Researcher: A tryptophan in a helix stands out at this site on the target, a ParB/RepB/Spo0J family partition protein from Actinoplanes. The binder is an antibody Fv.

Target sequence: MSEPVEIRLDRLLFPRPVPAGCDWAVIGLWVTHQRKTSSPVDPPIVVRPEGDYYRIVDGRHRTIAGHLAGRDAIAAIVEPNDE

Starting design: VH: QVQLVQSGAEVKKPGSSVKVSCKASGGSIKKYIISWVRQAPGQGLEWMGWIYGSIGLTNYAQKFQGRVIITADESSNTAYMELNSLKSEDTAVYYCAKIHLGDLTVVDGNVLSGLDIWGQGTMVTVSS VL: DIVLTQTPLSLPVSLGDQASISCRSSQSLLKSNGSNSLHWYLQKPGQSPKLLIYKVSNRDSGVPDRFSGSGSGTDFTLKISRVEAEDLGVYFCSQFTNNGVATFGAGTKLELK

Co-folded model of the target and the binder:
């Protein structure tokens, strides 16, 4: 909906048990991509604000891969909470 | 230059718990995926689980689910494996090992590779 | 769970022999990009296991070129072109599933005749 922003990886919260259902082959492809380029991930992940943090709505594989690739931040779209 | 040094041998009674430590040097433990593997006397290798400390991500073998807790502590640069409700068949040498990530610029989708750096092992004996 | 079956369980050799160890997987380890997640370890008596070969055919740092790995899908082989005394011990194959679950073969003991 809005423009993507870069969110620090240490400000992201994973859903419930990460990584129930994680596909490590998919994660590996994202690690390679993120190490080969400094470009923002595309598509950006989707998050919602939660206090001083952001809860991941979509993009757990890209986020795990960002950590493994040594990135500091990841491109994200921030969805509003139901206020 | 990464090295993993484990805590000393332990003798335990059935029903008790053990917590084995695995201290890293030459690197930060939270940047590694640390696996735990055990070997009963005269037997093969049995994978127990691993942790990626940067995000607290754990994965446990089904056999140990509910009995094993793997943690990592950044301040002490140490990973831990705790095994609860010990039985005599838990008598084994327990190893920690780092997952080899290889050349991540090569597209192959197999980020979880072999275990390239191993601790020296910790003998845990469970007897009445 | 994926079961890895090693043959033989014991392999008596003379120094200088060629040796071949098989690892068979209960399910294909072949991914759509042609890669396989199959690794080999050597455990010498009284020592921790050491990685020899990762991802079928890649030698770990410091592993002599007399060790080679091959195979795809369900059938994998570790070959030693000329056995040396330092090669004696137990060889294990292992794999990680796409869900990050590892298993090991039962091992093959390479020993002198």
């Amino acid at each position: 909906m809005s423009e993507p922003v870069e969110i620090r990886l240490d400000r992201l919260l994973f859903p419930r048990p990460v990584p129930a259902g994680c596909d490590w082959a998919v994660i590996g492809l994202w690690v390679t991509h993120q190490r080969k380029t400094s470009s923002p991930v595309d598509p950006p992940i989707v998050v919602r604000p939660e206090g001083d943090y952001y809860r991941i709505v979509d993009g757990r594989h890209r986020t795990i891969a960002g950590h493994l690739a040594g990135r500091d931040a990841i491109a994200a779209i921030v969805e509003p909470n139901d206020e | 230059q990464v090295q993993l040094v484990q805590s000393g041998a332990e003798v335990k009674k059935p029903g008790s718990s053990v917590k084995v430590s695995c201290k890293a040097s030459g690197g930060s433990i939270k940047k590694y995926i640390i696996s735990w593997v055990r070997q009963a006397p005269g037997q093969g290798l049995e994978w127990m689980g691993w942790i990626y400390g940067s995000i607290g991500l754990t994965n446990y073998a089904q056999k140990f689910q509910g009995r094993v807790i793997i943690t990592a502590d950044e301040s002490s640069n140490t990973a831990y494996m705790e095994l609860n409700s010990l039985k005599s068949e838990d008598t084994a040498v327990y190893y920690c090992a780092k997952i080899h990530l290889g050349d991540l610029t090569v597209v192959d989708g197999n980020v979880l590779s072999g275990l390239d750096i191993w601790g020296q092992g910790t003998m845990v004996t469970v007897s009445s | 769970d994926i079961v890895l079956t090693q043959t033989p369980l014991s392999l008596p050799v003379s120094l200088g022999d060629q040796a071949s160890i098989s690892c068979r997987s209960s399910q294909s380890l072949l991914k759509s990009n042609g890669s396989n997640s199959l690794h080999w370890y050597l455990q010498k008596p009284g020592q921790s296991p050491k990685l020899l070969i990762y991802k079928v055919s890649n030698r770990d740092s410091g592993v002599p070129d007399r060790f080679s790995g091959s195979g795809s899908g369900t059938d994998f082989t570790l070959k030693i072109s000329r056995v040396e005394a330092e090669d004696l011990g137990v060889y294990f194959c292992s794999q990680f599933t796409n869900n990050g679950v590892a298993t090991f073969g039962a091992g093959t003991k390479l020993e002198l005749k």

How do they meet?

Modeller: That tryptophan, W24, lies against H:W50, H:L57, H:V111 and H:L112, and its backbone hydrogen-bonds to that of L:N98. CDR-H2 also covers F14, I64, H67 and L68, while CDR-H3 runs along the helix from W24 to K36. H: and L: mark the binder's heavy and light chains, each numbered sequentially; residues without a prefix and colon are the target's. All structures and effects here are computed, and none is confirmed by experiment. Each step is compared with the parent, the best design so far.

Researcher: What happens with H:Y52D, H:V107F and H:L112F?

Modeller: Predicted affinity falls sharply, and the parent stays. In the parent, H:Y52 rests on H67 and L68 and hydrogen-bonds to the L68 backbone, H:V107 meets T32, and H:L112 meets W24. The variant has no reliable placement. Aspartate may lose the ring's packing, or the phenylalanines may crowd the helix.

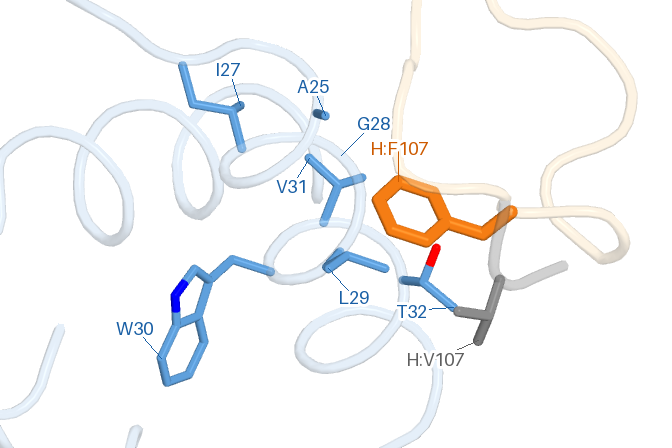
H:V107F is overlaid on the parent's pose near G28, V31 and T32, with the old side chain gray, the new one orange and target residues blue. These views use one predicted model apiece and draw its polar contacts as dashes; only those that persist from model to model count as bonds in the text.

Researcher: And L:N99S in CDR-L3?

Modeller: It is predicted to strengthen binding and is carried forward. Both asparagine and serine only graze C22 and W24. Elsewhere, H:Y52 gains contact with I64, and H:V111 forms a backbone hydrogen bond with W24. The smaller side chain may let neighbouring loops settle closer.

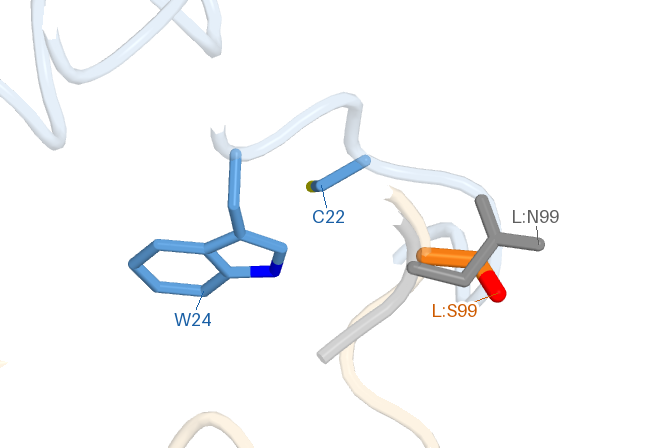
L:N99S is shown beside C22 and W24.

Researcher: What about H:I55F, H:V106R and L:T97D?

Modeller: Predicted affinity rises, and all three enter the parent. The phenylalanine keeps isoleucine's contacts with F14, I64 and H67 and adds T63. H:Y52 reaches W24, and both it and H:S54 hydrogen-bond to H67. However, H:L57 leaves W24, and CDR-H3 loses backbone bonds from H:L104 to T32 and H:T105 to K36. Neither new charged residue holds a lasting target contact. A ring plausibly suits this largely nonpolar patch, but the credit belongs to the group.

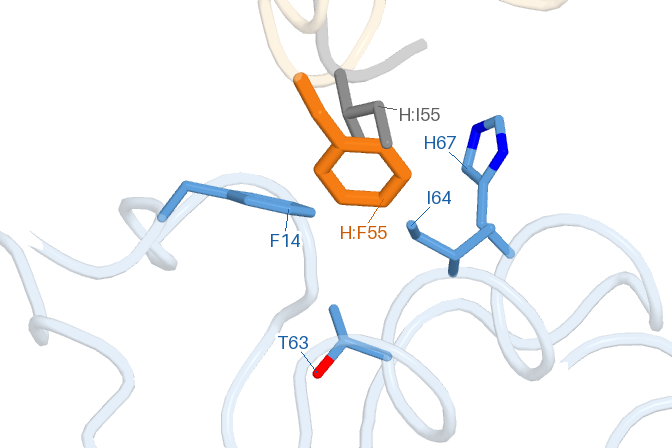
H:I55F is shown with F14, T63, I64 and H67.

Researcher: How does L:N98S fare?

Modeller: It is predicted to be deleterious and is dropped. The backbone hydrogen bond to W24 survives, so the contacts don't explain the loss. Asparagine may help shape CDR-L3.

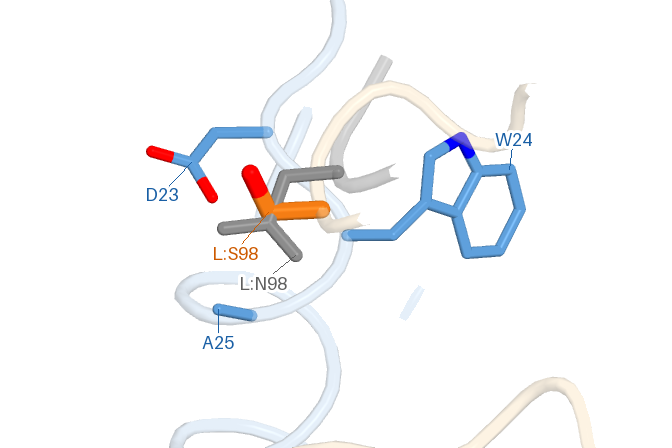
L:N98S is shown near D23, W24 and A25.

Researcher: Suppose we combine H:G102Q, L:K31D and L:N33F?

Modeller: The combination is predicted to diminish binding, so the parent stands. Position H:102 stays clear of the target, while L:D31 newly brushes A25. L:F33 packs against A25 and L29, where asparagine only skimmed A25 and V26. The extra nonpolar contact evidently isn't enough, and the cost could lie with any of the mutations.

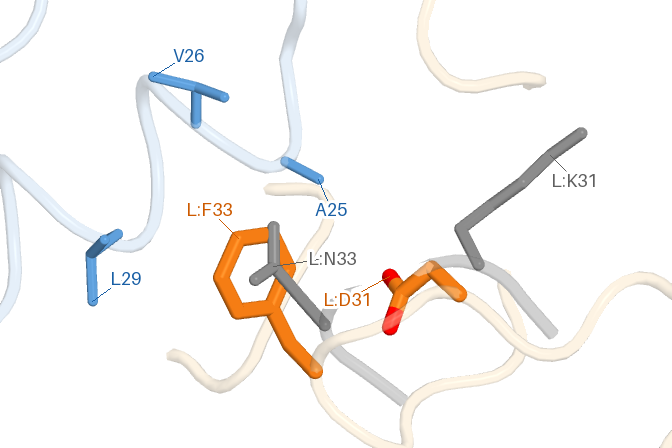
L:N33F and L:K31D are shown with A25, V26 and L29.

Researcher: What does H:V111P do?

Modeller: It is predicted to be neutral, and valine stays. Proline has no backbone NH to donate, and the hydrogen bond with W24 disappears. Its ring still touches W24 and adds G28, which may compensate.

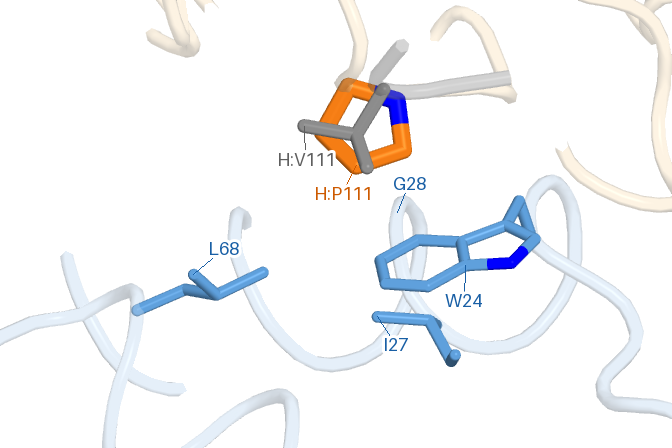
H:V111P is shown with W24, I27, G28 and L68.

Researcher: And H:Y52Q with H:S54Y and H:L112N?

Modeller: They are predicted to be severely damaging, and none is kept. The parent's H:Y52 spans W24, I64, H67 and L68, H:S54 bonds to H67, and H:L112 lies against W24. No dependable arrangement emerges for the variant. Polar amides probably replace that nonpolar packing poorly, and tyrosine may be too large at H:54.

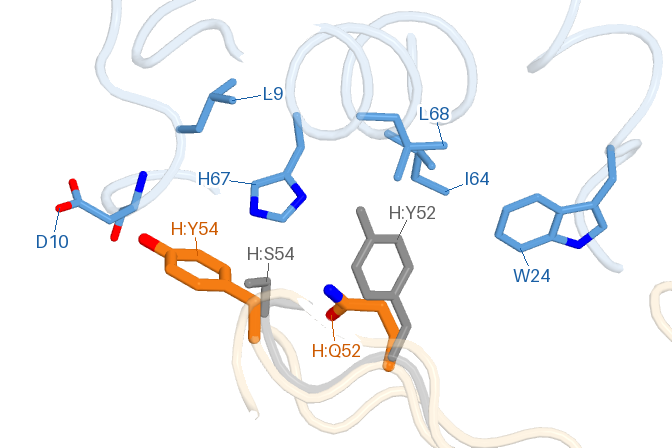
H:Y52Q and H:S54Y are overlaid on the parent's pose near W24, I64, H67 and L68.

Researcher: What of H:Y52K, H:T105E and L:S99I?

Modeller: Predicted affinity falls steeply, leaving the parent in place. The variant's position on the target is too uncertain to read contacts from. H:T105 only grazed R35, and L:S99 only grazed C22 and W24, so I suspect the exchange of a well-packed tyrosine for charged lysine. Isoleucine could also undo the benefit of the small serine.

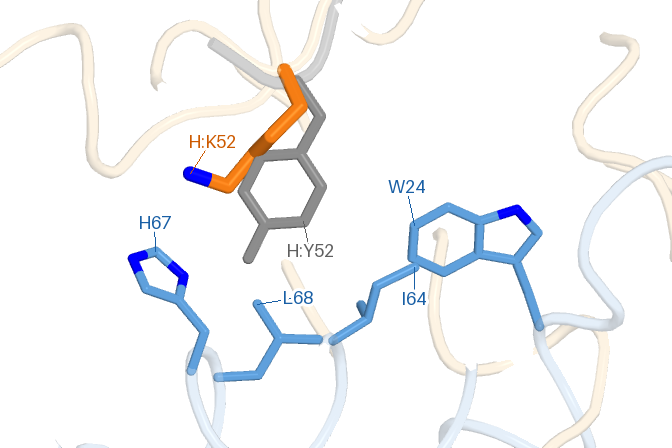
H:Y52K is overlaid on the parent's pose among W24, I64, H67 and L68.

Researcher: What if we reverse a charge with H:R106E?

Modeller: That is predicted to weaken binding, so arginine remains. Arginine has no persistent target contact, and glutamate merely brushes T32, with no salt bridge to nearby K36. H:L104 loses its backbone bond to R35, and H:L57 loses F14. The effect may be indirect, through the shape of CDR-H3.

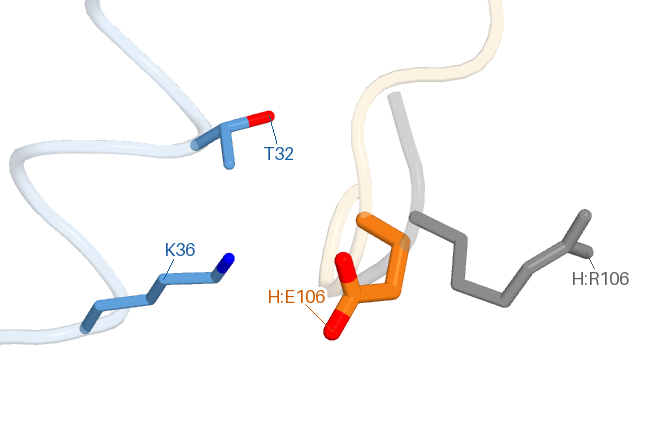
H:R106E is shown near T32 and K36.

Researcher: How about H:F55W, H:L104G and L:N98S?

Modeller: This set is predicted to be deleterious and is discarded. Tryptophan keeps F14 and T63 and reaches L12, but gives up I64 and H67. Glycine loses leucine's packing on V31 and R35. New contacts appear, including H:L57 with W24 and a backbone bond from H:G102 to R35. L:N98S retains its bond to W24 but is already unfavorable alone, so the other mutations' shares are unclear.

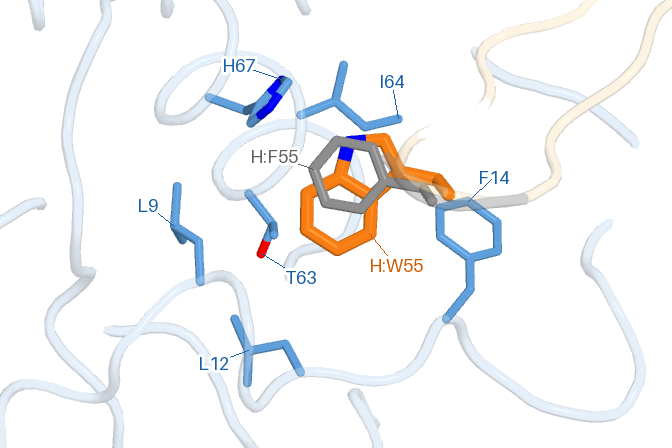
H:F55W is shown with L12, F14, T63, I64 and H67.

Researcher: What comes of H:Y52E, H:L101K and H:G109L?

Modeller: They are predicted to diminish binding greatly, and the parent is unchanged. The complex has no trustworthy geometry. Glutamate removes the tyrosine ring, lysine puts a charge where leucine skimmed L68, and leucine adds bulk where glycine lay close to W24, A25 and G28. Every replacement of H:Y52 so far accompanies such a collapse, though always alongside other mutations.

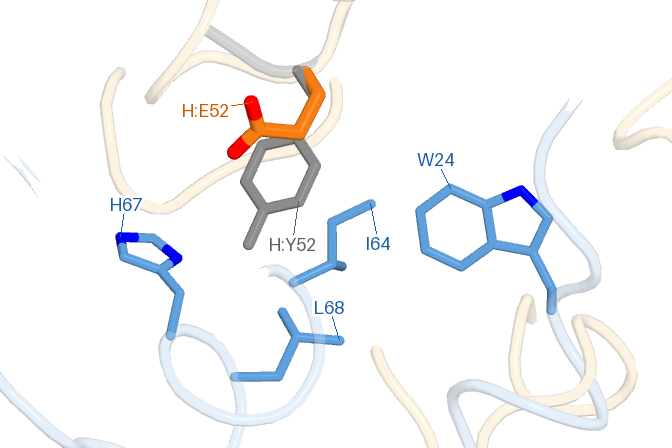
H:Y52E is overlaid on the parent's pose beside W24, I64, H67 and L68.

Researcher: And H:L57Y by itself?

Modeller: It is predicted to be strongly damaging, so leucine stays. Tyrosine keeps F14 and I64, adds V18 and C22, and hydrogen-bonds to the C22 backbone. Yet across the site, H:L104 loses its backbone bond to R35, and H:V107 loses G28 and its bond to T32, packing against T32 instead. Accommodating the rigid ring may shift CDR-H3 along the helix.

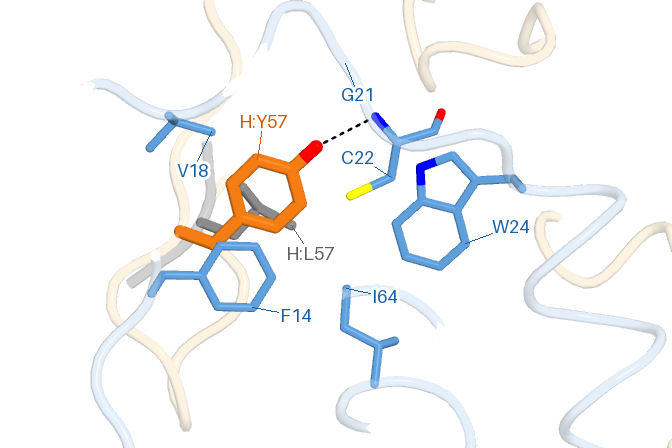
H:L57Y is shown with F14, V18, C22 and I64.

Researcher: What does H:L104F give?

Modeller: Predicted affinity falls, and the mutation is set aside. Phenylalanine covers V31 and R35 as leucine does, but the backbone bond to R35 goes, as does that from H:V107 to T32. The larger side chain may hold the loop's backbone off the helix.

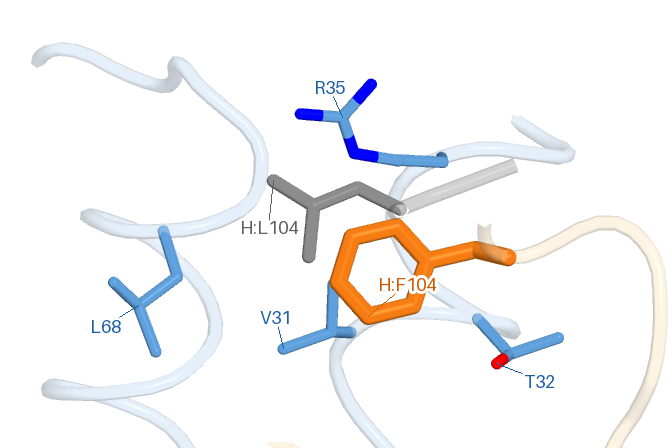
H:L104F is shown with V31, T32 and R35.

Researcher: What about H:S54A, H:F55I and H:L57M?

Modeller: Together they are predicted to boost binding, and this becomes the parent. Alanine still touches H67, without serine's hydrogen bond. The restored isoleucine covers F14, I64 and H67. Methionine leaves F14, keeps I64 and gains V18, C22 and W24. H:Y52 gives up W24, I64 and its bond to H67, but regains the L68 backbone bond. Flexible methionine may fill this nonpolar hollow more easily than tyrosine, though its contribution isn't isolated.

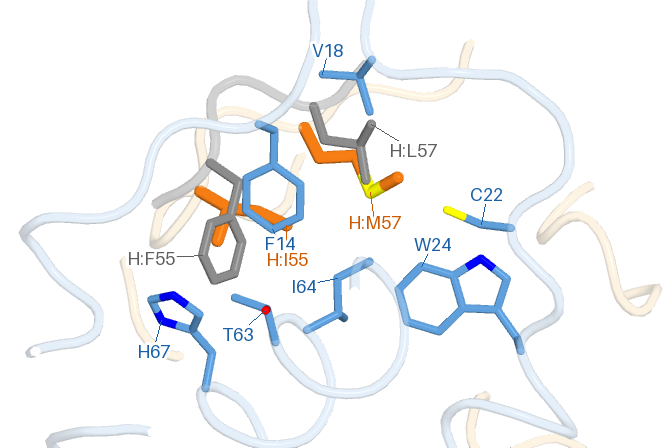
H:F55I and H:L57M are shown with F14, V18, C22, W24, I64 and H67.

Researcher: And H:V107I, H:L112I and L:S99M?

Modeller: These are predicted to weaken binding substantially and are not retained. H:I107 only grazes L29 and T32, losing valine's packing on G28 and backbone bond to T32. H:I112 still meets W24, and L:M99 reaches G21. H:V111 gains G28 but loses its bond with W24, and H:N110 loses contact with W24. Modest changes in size and branching seem enough to unseat CDR-H3.

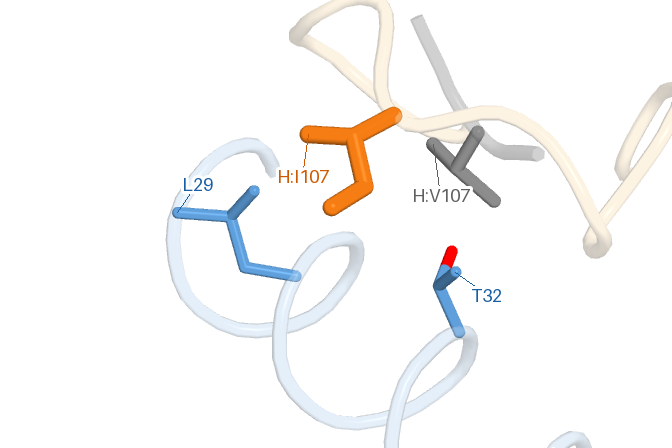
H:V107I is shown near L29 and T32, with the parent overlaid on the new pose.

Researcher: How does L:N33F do alone?

Modeller: It is predicted to be deleterious, so asparagine remains. Phenylalanine reaches L29, where asparagine has no stable contact. H:Y52 gains a bond to the H67 backbone, and contact with G28 passes from H:V107 to H:V111. These changes offer no clear cause, but this ring brings no predicted benefit in either setting.

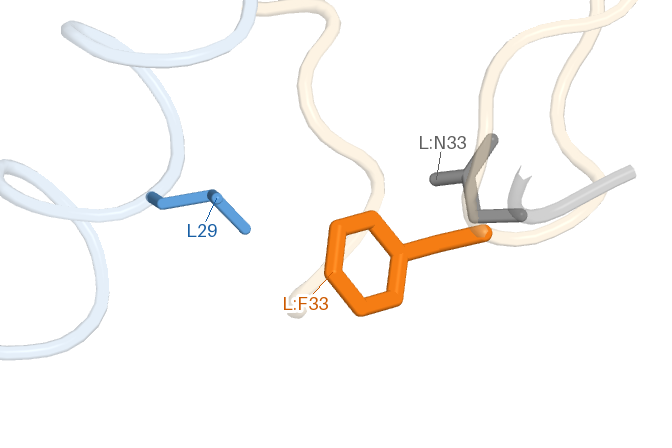
L:N33F is shown beside L29.

Researcher: Which design is best overall?

Modeller: The one carrying H:S54A, H:L57M, H:V106R, L:T97D and L:N99S. Its predicted affinity is far above that of the start, with moderate confidence in the modelled interface.

Final design: VH: QVQLVQSGAEVKKPGSSVKVSCKASGGSIKKYIISWVRQAPGQGLEWMGWIYGAIGMTNYAQKFQGRVIITADESSNTAYMELNSLKSEDTAVYYCAKIHLGDLTRVDGNVLSGLDIWGQGTMVTVSS VL: DIVLTQTPLSLPVSLGDQASISCRSSQSLLKSNGSNSLHWYLQKPGQSPKLLIYKVSNRDSGVPDRFSGSGSGTDFTLKISRVEAEDLGVYFCSQFDNSGVATFGAGTKLELK

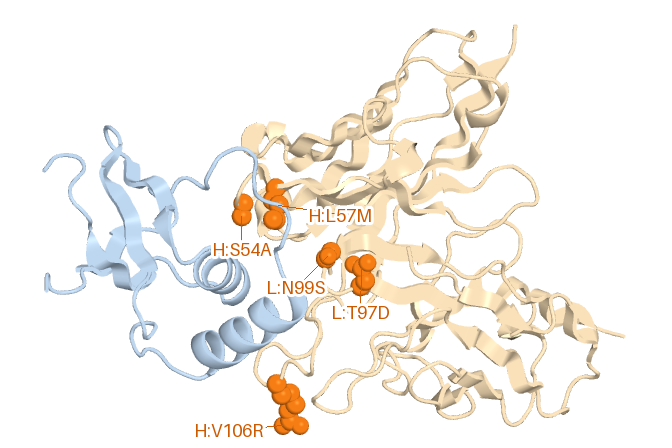
The final complex has the target in pale blue and the binder in pale orange, with side chains that differ from the start as orange spheres.

Researcher: So what does this target want from a binder?

Modeller: The predictions favor enclosing W24 with largely nonpolar side chains: H:I33, H:W50, H:M57, H:V111 and H:L112, joined by H:N110. The backbones of H:V111 and L:N98 hydrogen-bond to it, although proline is tolerated at H:111. Beside this, they favor asparagine at L:98 and a small serine at L:99.

On the patch formed by F14, I64, H67 and L68, they favor tyrosine at H:52, a small residue at H:54 and a medium-sized hydrophobe at H:55, with flexible methionine at H:57 reaching toward V18 and C22. Along G28, V31, T32 and R35, they favor leucine at H:104 and valine at H:107, compact enough for the loop's backbone to bond to T32.

They disfavor aromatic rings at H:57, H:104 and L:33, glutamate at H:106 and, on the evidence of combined mutations, charged or amide replacements for H:Y52. Above all, they caution against bulk that gains local contacts while CDR-H3 loses its hydrogen bonds to the helix.